Q: The target is a BrnT family toxin from Sphingobium fuliginis: MEVESDPAKDATNIAKHGVSLQAAERFDWDTALVVEDDRFDYGEMRFYAVGYIGDRLHTLIYADGSHEDAVRAISLWPSTRAEVKRYEA

The starting binder is a nanobody, numbered sequentially along its chain: QVQLQESGGGLVQAGGSLRLSCTYSGQSLSRYRMGWFRQAPGKERETVATIGLFFDTTQYADAVKGRFTISRDNAKDTVYLEMNSLKPEDTAVYYCASMRYYGTRLIIENWGQGTQVTVSS

This is the structural model for those sequences.
């Protein structure tokens, strides 16, 4: 999966969470828990995913990329305890 | 072994009702988007209804809106399709499926074996 991101958002994500949005290129889609996030009108469809990057669960907010095999990463962080529990349930 | 098992199909007169069930064994269905699909003889398999994970978002084919209802019971690892006001055009083999996302693409993870629904006039 190719990952696209806004450099300004990537810089913010690194500062806030210590993780580059580009780390989502290593996201394990095969075991990820993914839902559509249609609770708000973002002007686009957004997705909420919990999945592994290496041996640690991460939460990824993303949208459709510029082409079929790409996603646009919006936020990425090490999953919270609550998110880990939801994944493991 | 992971398996989807449909039940509740059969022969029913037009205007009648049926309730299909699909039970997921071997794993919790709570991790999957679930759906019902159907295939009439000589036609391609088509989506009937889907239900999401977290927000219980439902989608229906136009041909079944207002007549069919999809629901899920995660405690029983079961998804249902309530079919009311059945028409001969609803005659098909009905398949349950589990789905997951790869990026923004929805991928069928598992298919059930199918259950025949026949609606006679």
């Amino acid at each position: 999966m190719e990952v696209e991101s806004d450099p300004a958002k990537d810089a913010t994500n690194i500062a806030k969470h210590g993780v580059s949005l580009q780390a989502a290129e290593r996201f394990d889609w095969d075991t990820a828990l993914v839902v559509e996030d249609d609770r708000f009108d973002y002007g686009e469809m957004r997705f909420y995913a919990v999945g592994y990057i290496g041996d640690r669960l991460h939460t990824l907010i993303y949208a459709d990329g510029s082409h079929e095999d790409a996603v646009r990463a919006i936020s990425l962080w090490p999953s919270t305890r609550a998110e880990v529990k939801r994944y493991e349930a | 072994q992971v398996q989807l098992q449909e039940s509740g199909g059969g022969l029913v007169q037009a205007g009648g009702s049926l309730r299909l069930s699909c039970t997921y064994s071997g794993q919790s269905l709570s991790r999957y988007r679930m759906g019902w699909f159907r295939q009439a003889p000589g036609k391609e398999r088509e989506t009937v209804a889907t239900i999401g994970l977290f927000f219980d978002t439902t989608q229906y084919a136009d041909a079944v809106k207002g007549r069919f209802t999809i629901s899920r019971d995660n405690a029983k690892d079961t998804v249902y399709l309530e079919m009311n006001s059945l028409k001969p055009e609803d005659t098909a083999v009905y398949y349950c499926a589990s789905m997951r996302y790869y990026g923004t693409r929805l991928i069928i993870e598992n298919w059930g074996q199918g259950t025949q629904v026949t609606v006679s006039s």

Where do they meet?

A: The nanobody's CDR loops cover target strands that offer hydrophobic L33, V35 and F47 beside acidic E36 and D64, and reach the helix bearing R86 and Y87. All structures and binding effects here are computed, not measured. Each round changes the working design, the best binder so far, and only predicted gains are kept.

Q: The first round makes R33G, L53K, F55R and T104S. Binder R33 pairs with target E36, L53 and F55 lie by target V35, and T104 rests on target F47, Y62 and D64. Is the binder likely to be stickier?

A: No, likely less sticky. R55 pairs with target D38, but the E36, V35 and Y62 contacts fade. Charges may suit the hydrophobic V35 patch poorly.

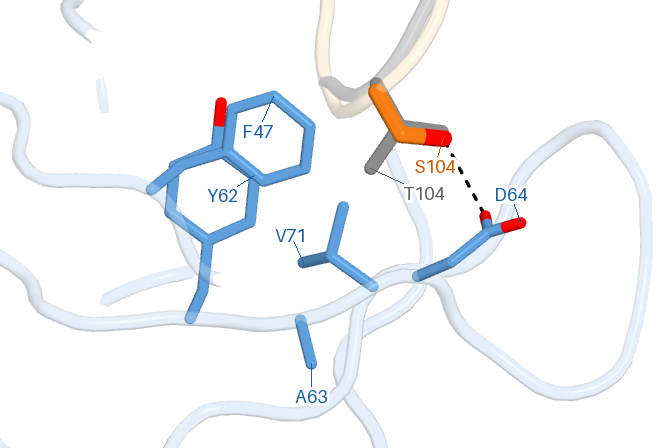
T104S near target F47, Y62 and D64, with the old side chain gray, the new orange and the target blue. Throughout, dashed lines are the polar contacts of just the one model drawn; only those that persist from model to model count as bonds in the text.

Q: Estimate the effect of R33D, L53I, Y102R and G103L. Binder Y102 lies on target M1 and W29, and G103's backbone hydrogen-bonds to target Y62.

A: Binding is likely maintained. R102 drifts free and salt bridges to target D30, E36 and D69 vanish, but L103 covers M1 and W29, perhaps compensating.

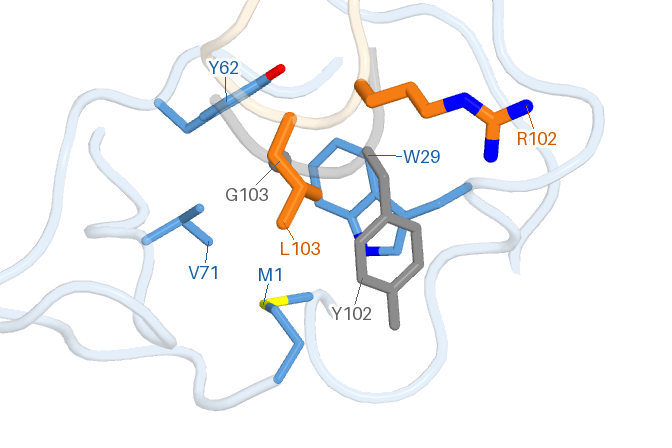
G103L and Y102R near target M1, W29 and Y62.

Q: Take S30R, L53P and I108Y. Of these, only L53 holds contacts, with target L33 and V35. Is this a poorer binder?

A: No, it is predicted to be better and becomes the working design. R30 lies against target A89 and hydrogen-bonds to its backbone, P53 keeps leucine's partners, and Y108 stays clear. The added contact or a stiffer CDR2 could be responsible.

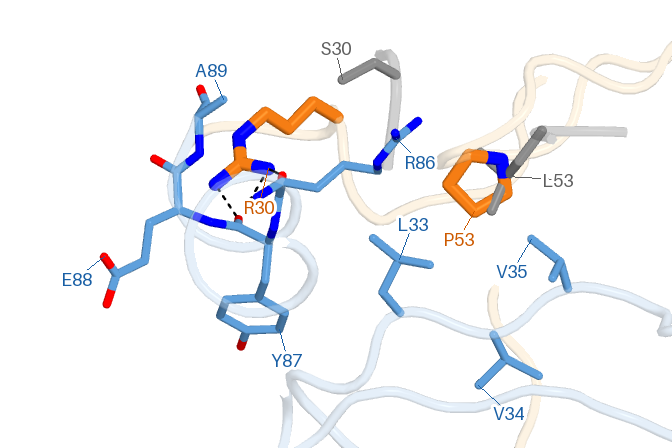
L53P and S30R near target L33, V35 and A89.

Q: Would R30D, P53Y and T104S, at the contacts with target A89, V35 and Y62, disrupt binding?

A: Yes, severely, in the prediction. All those contacts go. Aspartate may be repelled by the target's acidic end, and serine lacks the methyl group that probably helps threonine fit.

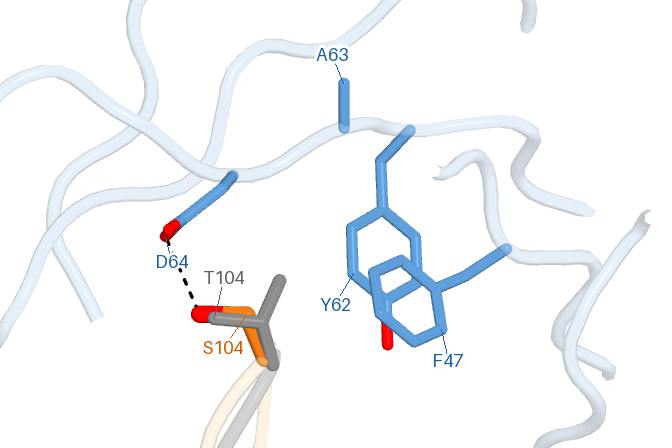
T104S near target F47, Y62 and D64.

Q: Next come L29I, G52A, F54A and Y102R. Binder L29 and G52 make no lasting contact, F54 touches target L33, Y48 and R86, and Y102 sits on target M1 and W29. Does the hold loosen?

A: No, the predicted hold is firmer, and all these changes are kept. A54 retains L33 and R86, binder F55 settles onto R86, and A52 grazes target V35. R102 now stays on M1 and W29. Trimming residue 54 may make room for F55.

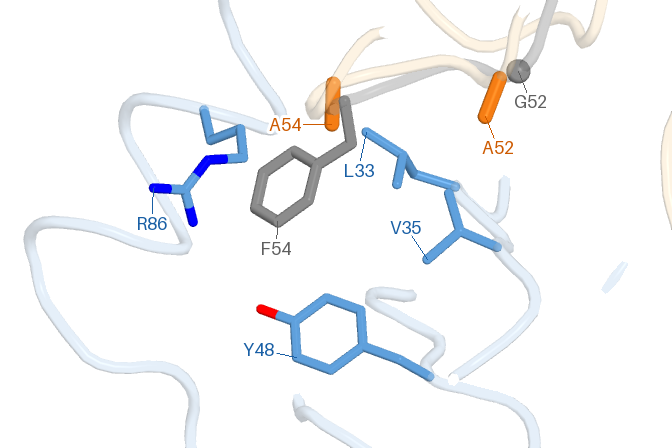
F54A and G52A near target L33, V35 and R86.

Q: How would R31M and Y101K change engagement? Binder R31 lies on target L33 and Y87 and bonds to target T31's backbone. Y101 covers target V34 and F47 and hydrogen-bonds to target E36.

A: Predicted engagement weakens sharply, with no reliable placement of the binder. Methionine cannot donate arginine's hydrogen bonds, and lysine lacks a flat ring; either could matter.

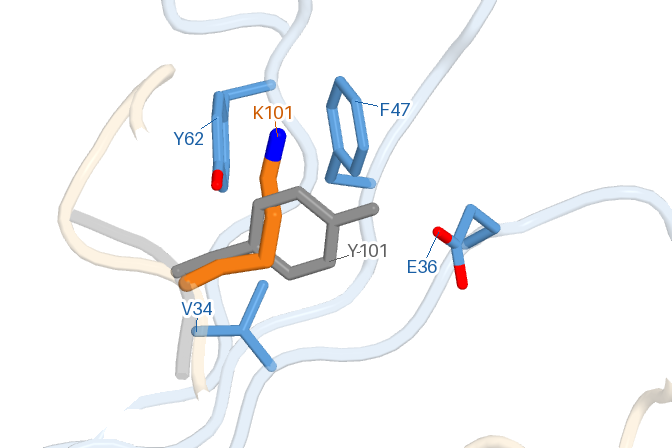
Y101K near target V34, E36 and F47.

Q: Is Y101K with G103D, at the backbone link to target Y62, likely to be stickier?

A: No, likely far less sticky, and again the placement is uncertain. Losing the ring is the shared suspect, though aspartate may also dislike its hydrophobic surroundings.

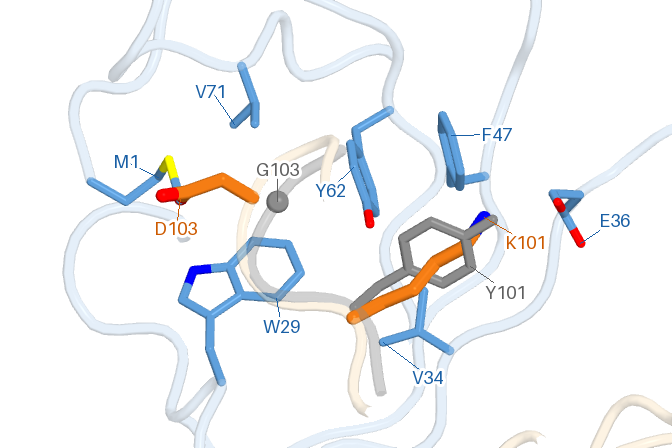
Y101K and G103D, laid onto the earlier pose, near target E36, F47 and Y62.

Q: Estimate R31Y with R100I. Binder R31 bonds to target T31, and R100 forms a salt bridge with target D30.

A: They likely impair binding greatly. Y31 touches T31 and target Y87 without the hydrogen bond, and I100 only skims D30. Binder R102 takes over the bridge, but contacts with target V35, R86 and A89 slip, suggesting a shifted fit.

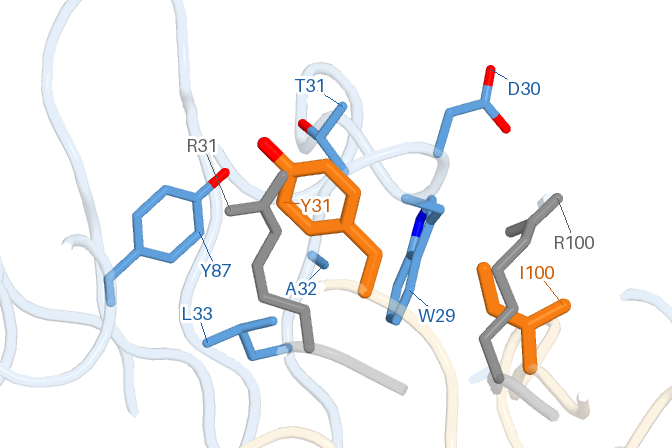
R31Y and R100I near target D30, T31 and Y87.

Q: Is the R31S, A54E, G103D and T104Y variant poorer? The old residues touch target Y87, R86, Y62 and D64, respectively.

A: Yes, far poorer by prediction, with no trustworthy pose. Tyrosine may crowd threonine's niche, but so many altered contacts obscure the cause.

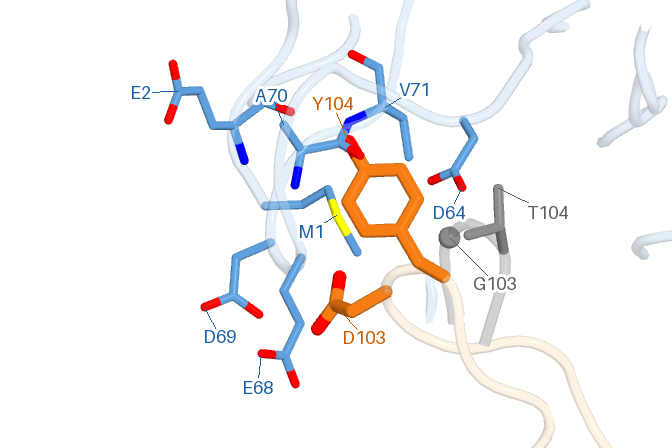
T104Y and G103D, laid onto the earlier pose, near target M1, D64 and V71.

Q: Would R30S, A52G and R102T disrupt binding? The old residues meet target A89, V35 and W29, respectively.

A: Yes, modelled binding suffers badly. S30 loses contact, G52 brushes target D38, and T102 brushes target F47 and Y62 instead. The shorter side chains may let the binder slide.

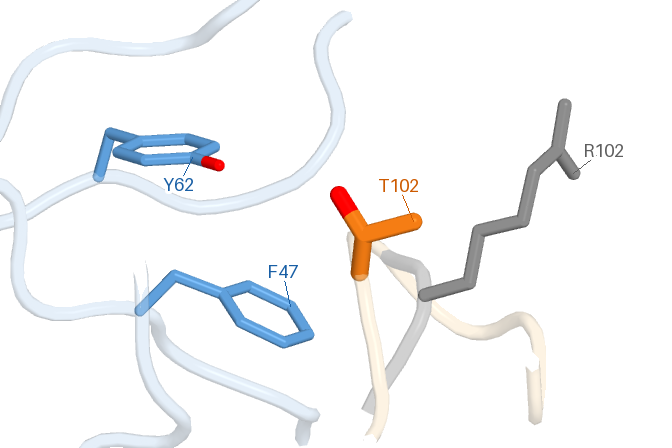
R102T near target F47 and Y62, with the old binder laid onto the new pose.

Q: Do R30S, R33D, P53A and A54F reduce the hold? The old residues contact target A89, E36, V35 and R86, respectively.

A: Yes, the expected hold drops steeply. S30 still bonds to A89 and F54 regains target Y48, but A53 hardly reaches V35, binder F55 leaves R86, and the polar links to target D30 and E36 break. Restored bulk at 54 may displace F55.

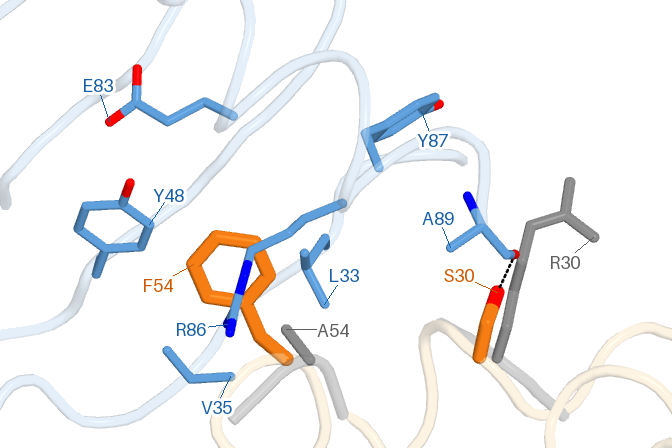
A54F and R30S near target Y48, R86 and A89.

Q: How would R33N, A52W and G103V alter engagement? The old residues pair with target E36, graze target V35 and bond to target Y62.

A: It weakens greatly in the model. W52 covers V35 and E36, and V103 reaches target M1 and W29, yet links to target D30, T31 and R86 go. Tryptophan may wedge the surfaces apart.

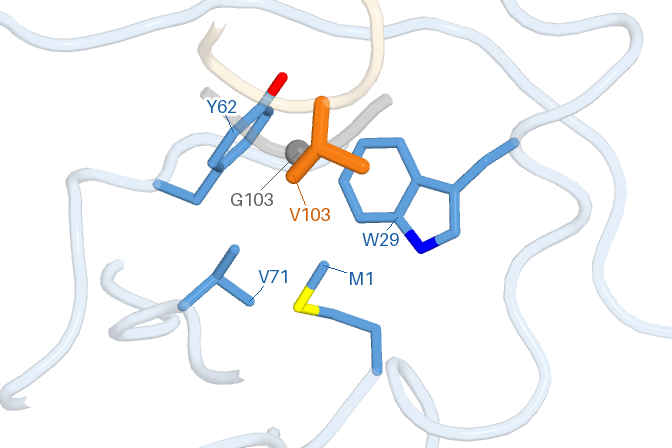
G103V near target M1, W29 and Y62.

Q: Are Q59Y and R100H likely to add stickiness? Binder Q59 brushes target E36, and R100 pairs with target D30.

A: No, the binder is likely less sticky. Y59 makes no lasting contact, and H100 just grazes target W29. Binder R102 picks up D30, apparently without making up for replacing the long, charged arginine with mostly neutral histidine.

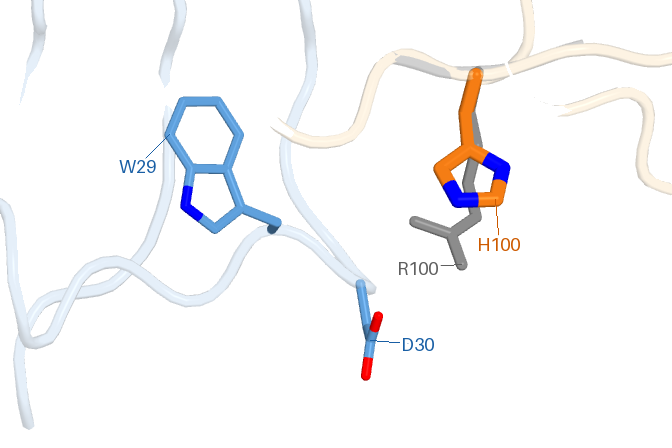
R100H near target W29 and D30.

Q: Estimate F55V, Q59K, R100M and G103P. Binder F55 spans target V35, Y48 and R86; the others meet target E36, D30 and Y62.

A: They likely impair binding heavily. K59 pairs with target E36 and D38, and P103 nestles against target M1, W29, Y62 and V71, but V55 and M100 lose touch. Losing the ring and the arginine probably outweighs the gains.

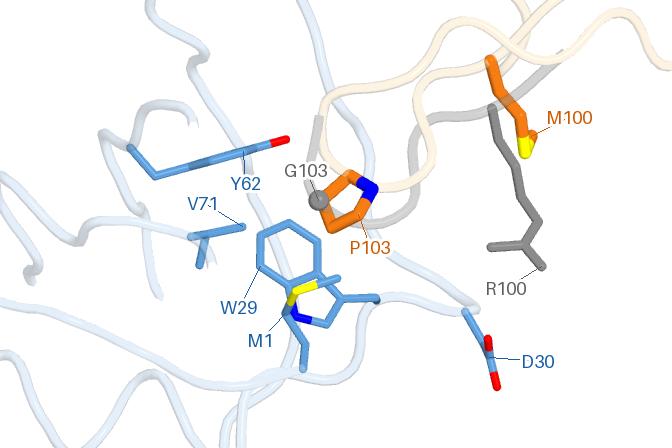
G103P and R100M near target W29, D30 and Y62.

Q: Is Y101I with R105G a poorer binder? Y101 covers target V34, E36 and F47, while R105 merely brushes target E68.

A: Yes, predicted to be much poorer, with no dependable pose. Given R105's faint contact, the tyrosine is the likelier loss, suggesting hydrophobicity alone is insufficient there.

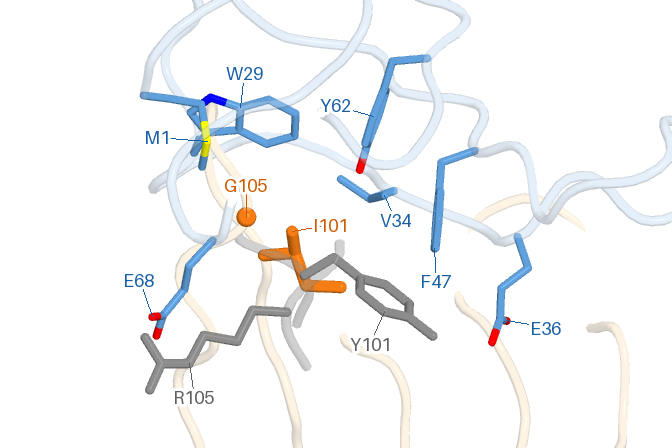
Y101I and R105G, laid onto the earlier pose, near target E36, F47 and E68.

Q: Would Y101I, G103A and T104P, which face target E36, Y62 and D64, disrupt binding?

A: Yes, drastically in the prediction, and the placement is again doubtful. Besides the missing ring, proline has no hydroxyl to offer D64 and may distort CDR3.

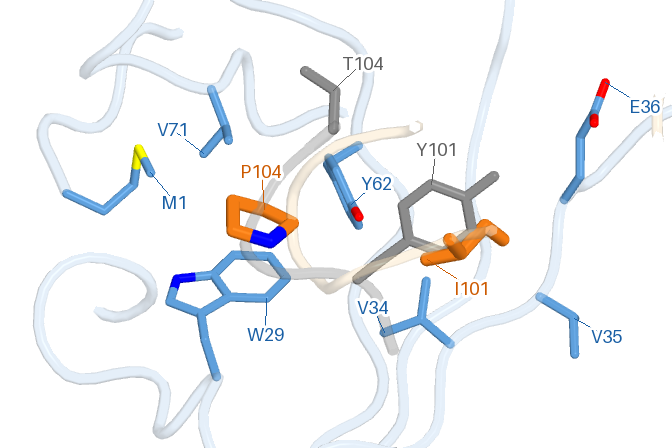
T104P and Y101I near target V34, E36 and Y62.

Q: Do R30L and R33Q loosen the hold? Binder R30 bonds to target A89's backbone, and R33 pairs with target E36.

A: No, the predicted hold is firmer, and both are kept. L30 lies along target E88 and A89, Q33 has no lasting partner, and binder R31 adds a hydrogen bond to target Y87's backbone. Closer packing may be the cause, and an exposed salt bridge can be worth little, since water competes for both charges.

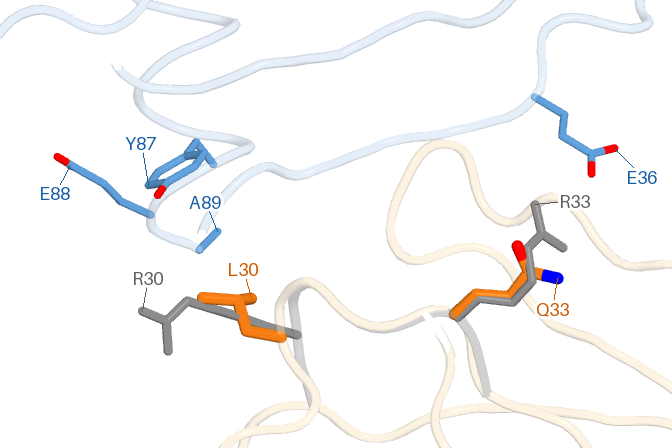
R30L and R33Q near target E36, E88 and A89.

Q: Which design is best overall?

A: That one, predicted to bind far better than the start: QVQLQESGGGLVQAGGSLRLSCTYSGQSILRYQMGWFRQAPGKERETVATIAPAFDTTQYADAVKGRFTISRDNAKDTVYLEMNSLKPEDTAVYYCASMRYRGTRLIYENWGQGTQVTVSS

It carries L29I, S30L, R33Q, G52A, L53P, F54A, Y102R and I108Y.

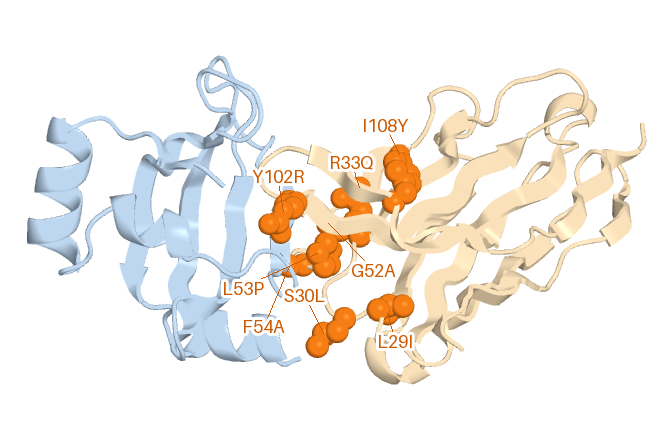
The final complex, target pale blue and binder pale orange, with changed side chains as orange spheres.

Q: What does this target want from a binder?

A: No change appears alone, so individual roles are inferred. In CDR3, the predictions favor Y101, with its ring on target V34 and F47 and its hydroxyl at target E36. Around it they favor R100 near target D30, a long side chain at 102 on target W29, G103 bonding to target Y62, and T104 at target D64.

In CDR1, they favor R31 bonding to the backbone of target T31 and Y87, and enough length at 30 to lie on target A89; binder position 33 needs no charge. In CDR2, they favor compact residues at 52 to 54 over target L33 and V35, beside an aromatic F55 reaching target Y48 and R86.

They argue against replacing binder Y101, R31, R100 or T104, against large rings at 52 or 53, and against aspartate at 30 or 103. Added contacts do not ensure a predicted gain when established ones slip.